# Substitutions in a minibinder against a bacterial RCK C-terminal domain-containing protein

The target is an RCK C-terminal domain-containing protein from bacteria.

Target sequence: MDVRMANLPGIGKKMSITTAQGSMIVLVIHHTGKRELYFFQDADDDEADFAIDLTADETRELGAQLLGAVFQPVSSDQMKIFKSQIVTEWIELKKDSPVAGKTIKELEIRKRTGVSIVGIFRKGEVIASPEATEQLLVGDTIMAIGKSDQINEFERLCSGEAV

Starting minibinder sequence: MSIIERRIIQLELLIAQYQELIAERENASPPDDEEAQAIIARYREIIVWLKESLFIYKREARQ

Structure prediction before any mutation:
Amino acid sequence: MDVRMANLPGIGKKMSITTAQGSMIVLVIHHTGKRELYFFQDADDDEADFAIDLTADETRELGAQLLGAVFQPVSSDQMKIFKSQIVTEWIELKKDSPVAGKTIKELEIRKRTGVSIVGIFRKGEVIASPEATEQLLVGDTIMAIGKSDQINEFERLCSGEAV
Amino acid sequence: MSIIERRIIQLELLIAQYQELIAERENASPPDDEEAQAIIARYREIIVWLKESLFIYKREARQ
């Protein structure tokens, strides 16, 4: 079982579960409270086979019934998967960001946080897989991938908040 | 332009750049170069993740 999470600016949050049988379920939690479930028979497909929309109340009831149907203790393997979830986040660099004007290498981002920078979005241009010599600039939107605590650490680094 | 439309454009451009990076490495490296093939495989995995998000954004834009 492989679980991925992402914040989707303008929409809400996405959670993807790849099942042991190679299918995929995607849950989208909208800022509005709407929930969408997308079902892929093959996790490698580009589009879902079908979707079901749920209200917040219907989602809470489904979740409660699913949790109530589990009468076995949580295994150590399940805890490892939960703790190892990969998170994608979009971080916009504000004008007072302490990382602005510095390179990825100078900031030692991988060493300090563990995150990988997938891309930088800058004034209508995109920099995929940026080199360590690439500077981070005010107004950049940085797409980063890492574990939840690594992403949190990177966000703190970009905002200047002390840990 | 809405945040949804902006993210669609950003994701499409990013996917296109990763596809170009793959093509460049395939042209520059023999098929038995294990390090180049590992990088290509990582780029393909990133493209899969980007396409998942793009699907959701495109569906939202049609609503």

Every structure and binding outcome described here comes from prediction, and none has been measured.

## 1. E20R

The first candidate reverses the charge of E20, a residue in the binder's first helix with no stable contact to the target. As far as predicted binding goes, E20R is neutral, and the starting sequence remains the working design. The arginine finds no lasting partner either, which probably explains the indifference to charge.

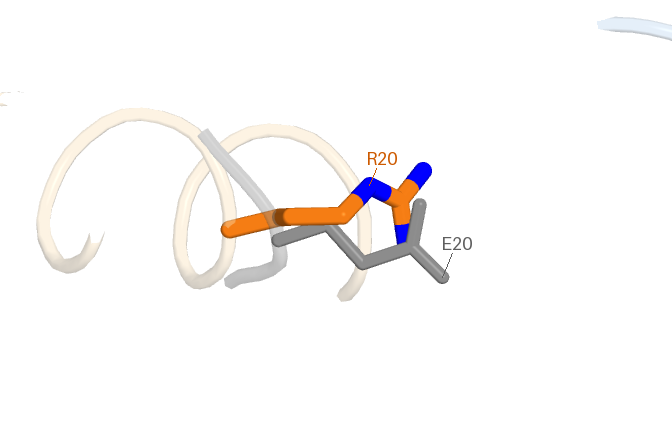
E20R, with the old side chain gray and the new one orange; target residues, blue in other close-ups, are too distant to be drawn. The close-ups each come from a single predicted structure, whose polar contacts are dashed; the description keeps to bonds found in a majority of the models.

## 2. E60Y

E60, in the binder's second helix, rests against target I11. With tyrosine there, binding is predicted to be on par with the working design, which is kept. Y60 retains I11, reaches target H30 and hydrogen-bonds to target E36. Binder I3 and I4, however, lose contacts around target G10 and I11, possibly offsetting the gain.

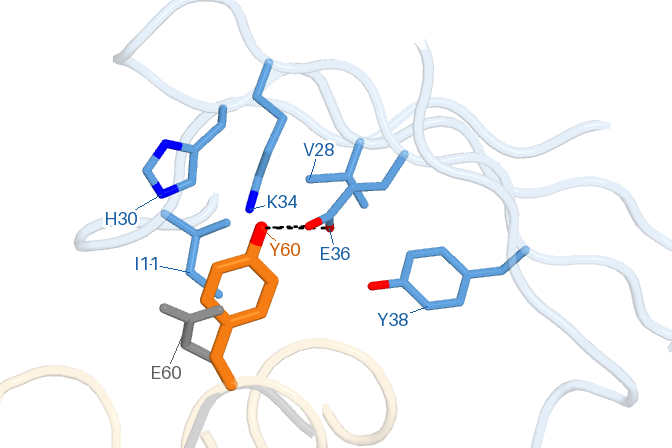
E60Y among target I11, H30, E36 and their neighbors.

## 3. E60N

The same glutamate beside target I11 now becomes a shorter, uncharged asparagine. Computed binding stays level, and the substitution is not adopted. N60 still touches I11, while binder I3 and I4 leave target G10. Position 60 appears tolerant of quite different side chains.

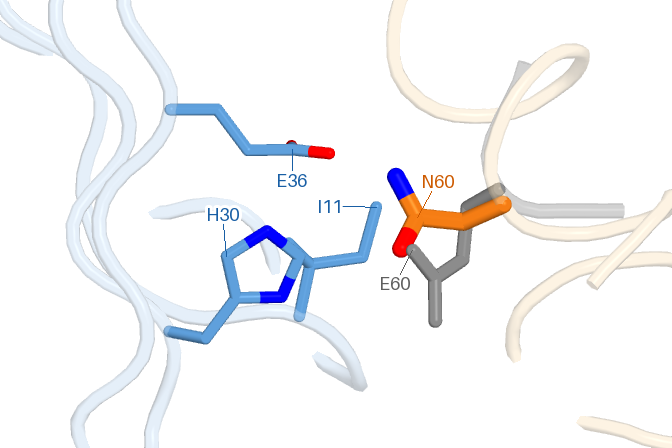
E60N with target I11, H30 and E36.

## 4. L14I

L14, in the binder's first helix, lies against target F121, V126 and A128. The L14I candidate is predicted to bind about as well as the working design, so leucine stays. Isoleucine keeps these partners and adds target V118, suggesting that either isomer fills this nonpolar patch adequately.

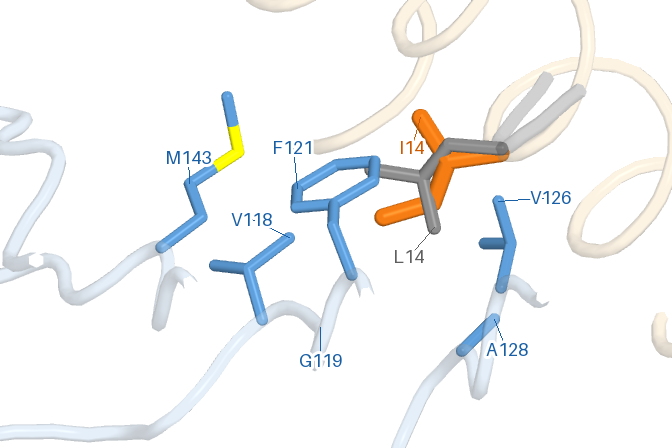
L14I facing target residues including V118, F121, V126 and A128.

## 5. S53D

Aspartate replaces S53, a second-helix residue that only grazes target L8 and K14. In this candidate, the modelled association is stronger than in the working design, and S53D is carried forward. D53 settles against L8 and forms a salt bridge with K14, while binder Q10 gains contact with target W90. The likely benefit is a negative charge beside a lysine that serine could hardly engage.

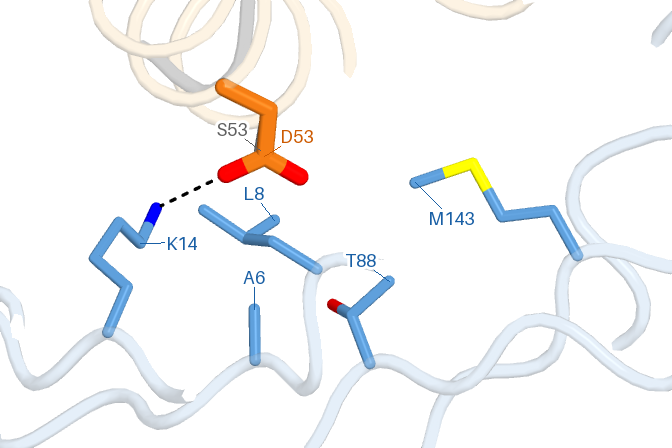
S53D with target L8, K14 and nearby residues.

## 6. E52Y

The neighboring binder residue, E52, forms salt bridges with target R4 and K14, hydrogen-bonds to S16 and touches M24. With E52Y, affinity is estimated to be lower than that of the working design, which keeps its glutamate. The tyrosine holds no consistent contact, and packing shifts elsewhere along both helices. A bulky, neutral ring presumably cannot replace a carboxylate at this basic site.

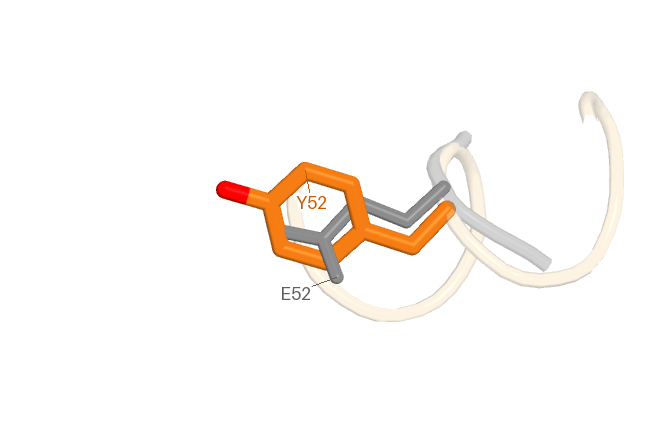
E52Y, with the old binder laid onto the new pose and no target residue near enough to draw.

## 7. Q17I and Y57L

In the binder's first helix, Q17 lies against target V126 and A128 and hydrogen-bonds to their backbone. In the second, Y57 contacts target L8 and I11 and bonds to the backbone of P9. For predicted binding, Q17I with Y57L is highly detrimental, and neither is retained. The candidate cannot be placed reliably on the target. Aliphatic side chains cannot supply those hydrogen bonds, a plausible cause, although the pairing hides each substitution's share.

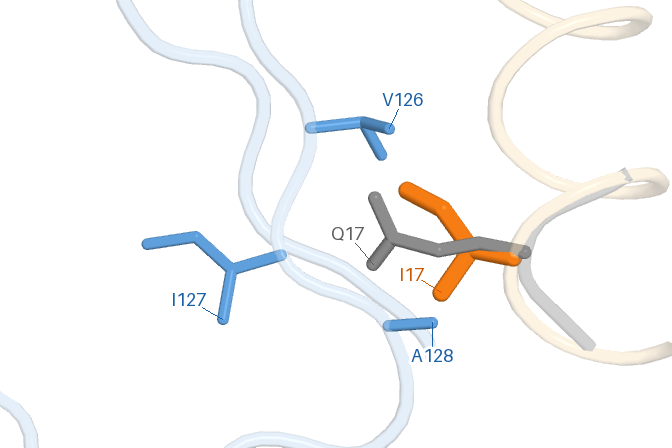
Q17I, laid onto the earlier design's pose, with target V126, I127 and A128.

## 8. L13K

Lysine takes the place of first-helix L13, which touches target V126. The candidate is expected to bind more loosely than the working design and is set aside. K13 keeps V126 and adds a hydrogen bond to the backbone of target G124, but binder Q10 loses target W90 and binder F55 loses target F40. The new bond may not repay those losses or the cost of placing a charge beside valine.

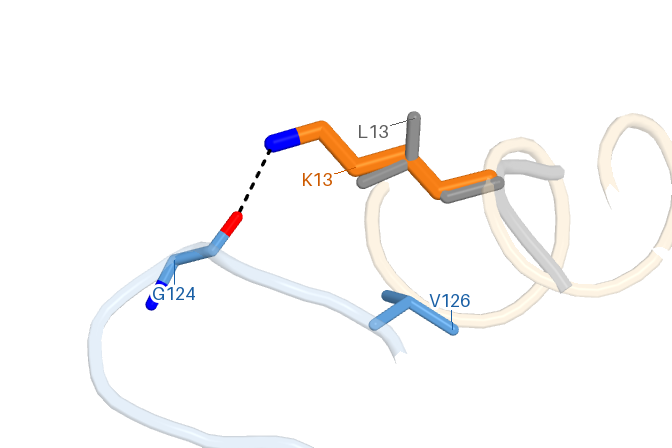
L13K beside target G124 and V126.

## 9. L11W and E52L

L11W enlarges a first-helix residue resting on target W90, while E52L replaces the glutamate that engages target R4, K14, S16 and M24. Predicted binding drops sharply, leaving the working design unchanged. No dependable binding geometry emerges. Loss of the carboxylate would agree with the E52Y result, but crowding by the new tryptophan may also contribute.

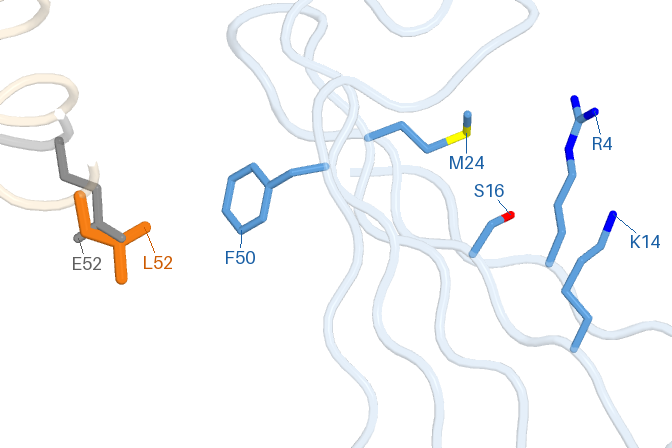
E52L with target R4, K14, S16, M24 and F50.

## 10. R7G

R7, in the binder's first helix, leans on target P9 and W90, and glycine removes its side chain altogether. The R7G candidate is predicted to bind better and becomes the working design. G7 scarcely reaches W90, binder Q10 loses that same partner, and binder L14 gains target M143. These contacts do not readily explain the improvement, though a long, charged side chain may have suited the nonpolar surface poorly.

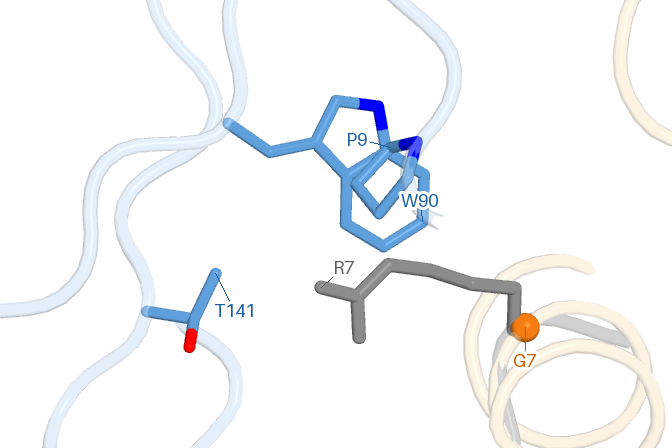
R7G near target P9, W90 and T141.

## 11. Q10E and L13R

These substitutions put charges on the binder's first helix, where Q10 touches target F121 and L13 touches target V126. The modelled association is far weaker than in the working design, and both are discarded. The original contacts persist, and R13 adds a hydrogen bond to the backbone of target G124, so lost contacts are not the explanation. As with L13K, holding charge against nonpolar residues may be costly, but neither substitution is tested alone.

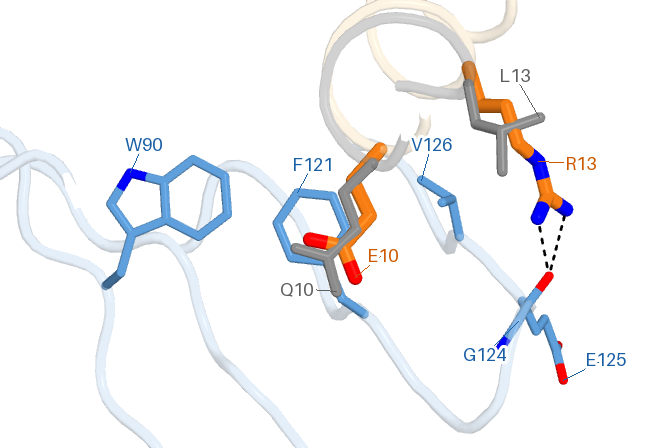
Q10E and L13R with target W90, F121, G124, E125 and V126.

## 12. Y57I

Isoleucine replaces binder Y57, which covers target L8 and I11 and hydrogen-bonds to the P9 backbone. Affinity is estimated to be much lower than that of the working design, so tyrosine stays. I57 preserves the nonpolar contacts but lacks the hydrogen bond, and binder E52 loses its salt bridge to target R4. The tyrosine's reach and hydroxyl probably help seat the second helix.

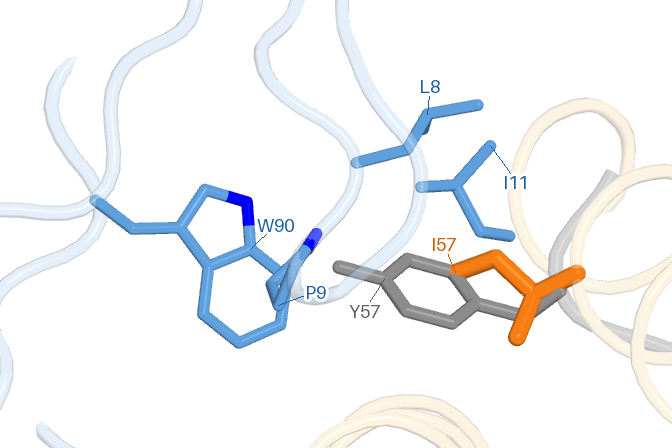
Y57I with target L8, P9, I11 and W90.

## 13. Q17G and Q63K

Q17G removes the binder side chain bonded to the backbone of target V126 and A128. Q63K alters the binder's terminal loop residue, which hydrogen-bonds to target K34 and E36. In terms of predicted binding, the pair is strongly detrimental and is not kept. The binder's placement becomes uncertain, as it did when Q17 was last replaced. This suggests that Q17 matters, although repulsion between the new lysine and target K34 could also play a part.

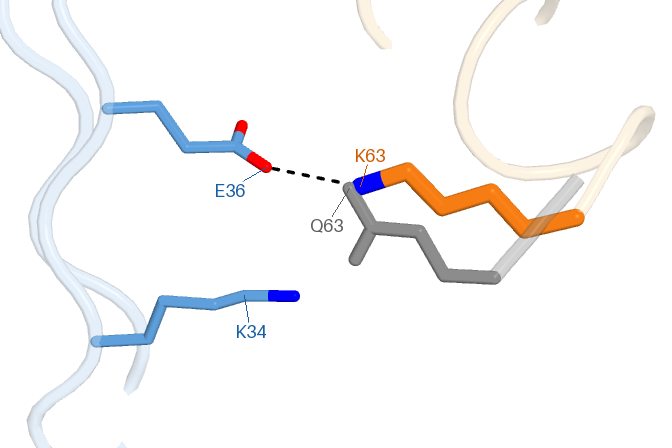
Q63K beside target K34 and E36.

## 14. D53G

Glycine now replaces binder D53, which rests on target L8 and pairs with K14. Binding is expected to be far looser than in the working design, which retains aspartate. G53 only brushes L8, and the salt bridge disappears. Both serine and glycine fare worse than aspartate here, supporting a role for the charge, though glycine may also destabilize the helix.

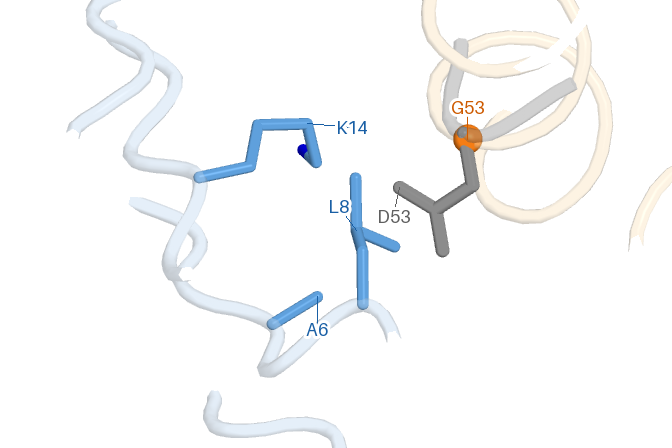
D53G with target A6, L8 and K14.

## 15. Q10I and I56V

Q10I makes the binder's contact with target F121 nonpolar, while I56V shortens a second-helix residue lying against target L8, I11, V28 and Y38. Computed binding rises, and both substitutions enter the working design. I10 spans target W90 and F121, and V56 exchanges Y38 for target K14. Binder R6 also comes to touch F121 and hydrogen-bond to target T141. Better packing against the aromatic rings is a plausible reason, but neither substitution can be credited separately.

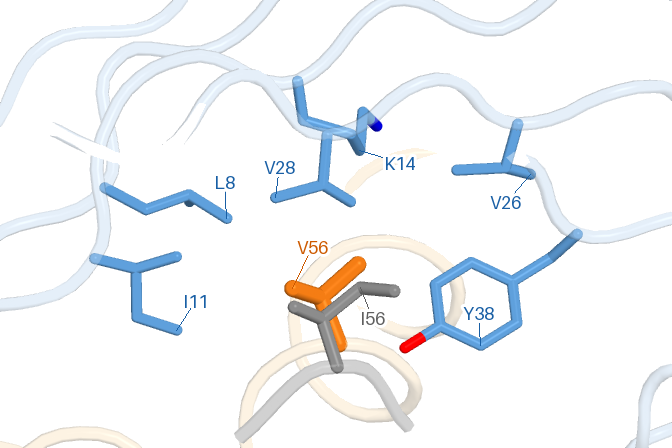
I56V among target L8, I11, K14, V26, V28 and Y38.

## 16. L14M and V56F

Binder L14 now contacts target V126, A128 and M143, while V56 contacts target L8, I11, K14 and V28. With methionine and phenylalanine in their respective places, the candidate is predicted to bind worse and is dropped. M14 trades M143 for target G119, and F56 gains target V26 and Y38 but leaves L8 and I11. Either side chain may be too long for a snug fit.

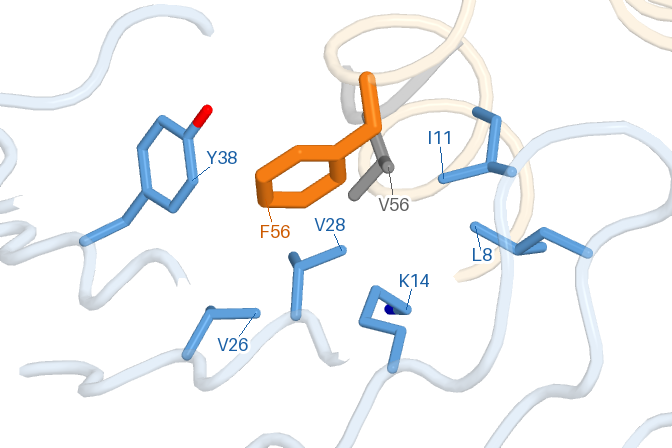
V56F among target L8, I11, K14, V26, V28 and Y38.

## 17. R6Y and L14V

Both substitutions fall in the binder's first helix, where R6 touches target F121 and bonds to T141, and L14 meets target V126, A128 and M143. Estimated affinity is far below that of the working design, and neither is adopted. Y6 has no persistent partner, V14 keeps only V126, and binder L50 also loses M143. The missing hydrogen bond, an underfilled nonpolar patch, or both could be responsible.

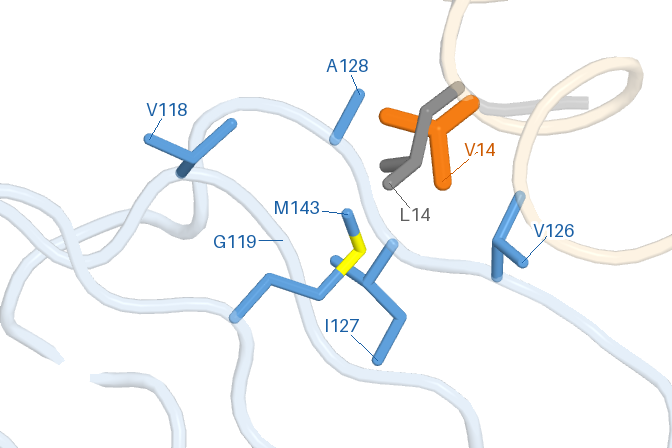
L14V with target residues including V126, A128 and M143.

## The resulting design

The best design carries R7G, Q10I, S53D and I56V. It is predicted to bind far better than the starting minibinder, with a confidently modelled interface.

Final sequence: MSIIERGIIILELLIAQYQELIAERENASPPDDEEAQAIIARYREIIVWLKEDLFVYKREARQ

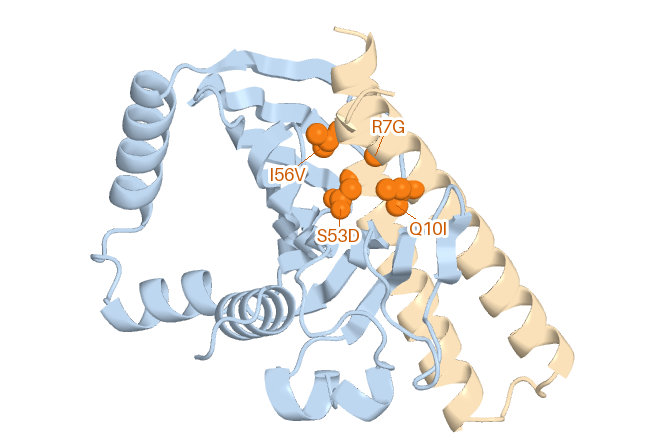
The final complex, with the target pale blue, the binder pale orange and the side chains that differ from the start as orange spheres.

## What the target asks of a binder

On the binder's second helix, the predictions favor acidic residues facing the target's basic site, with E52 reaching R4 and K14 and D53 also pairing with K14. They favor tyrosine at binder position 57, combining packing on target L8 and I11 with a hydrogen bond to the P9 backbone. Single substitutions support each of these choices. A compact aliphatic residue at position 56 is also favored, though only paired substitutions test it.

On the first helix, the predictions favor nonpolar side chains at positions 10, 13 and 14, against target W90, F121, V126 and A128, with leucine or isoleucine serving at 14. Glycine is preferred to arginine at 7. Paired substitutions suggest preserving the hydrogen bonds from binder Q17 to the target's backbone and from binder R6 to target T141. Positions 20 and 60 tolerate the replacements tried.

The predictions disfavor removing either acid at 52 or 53, making position 57 aliphatic, and placing a positive charge at 13, even when that residue gains a hydrogen bond.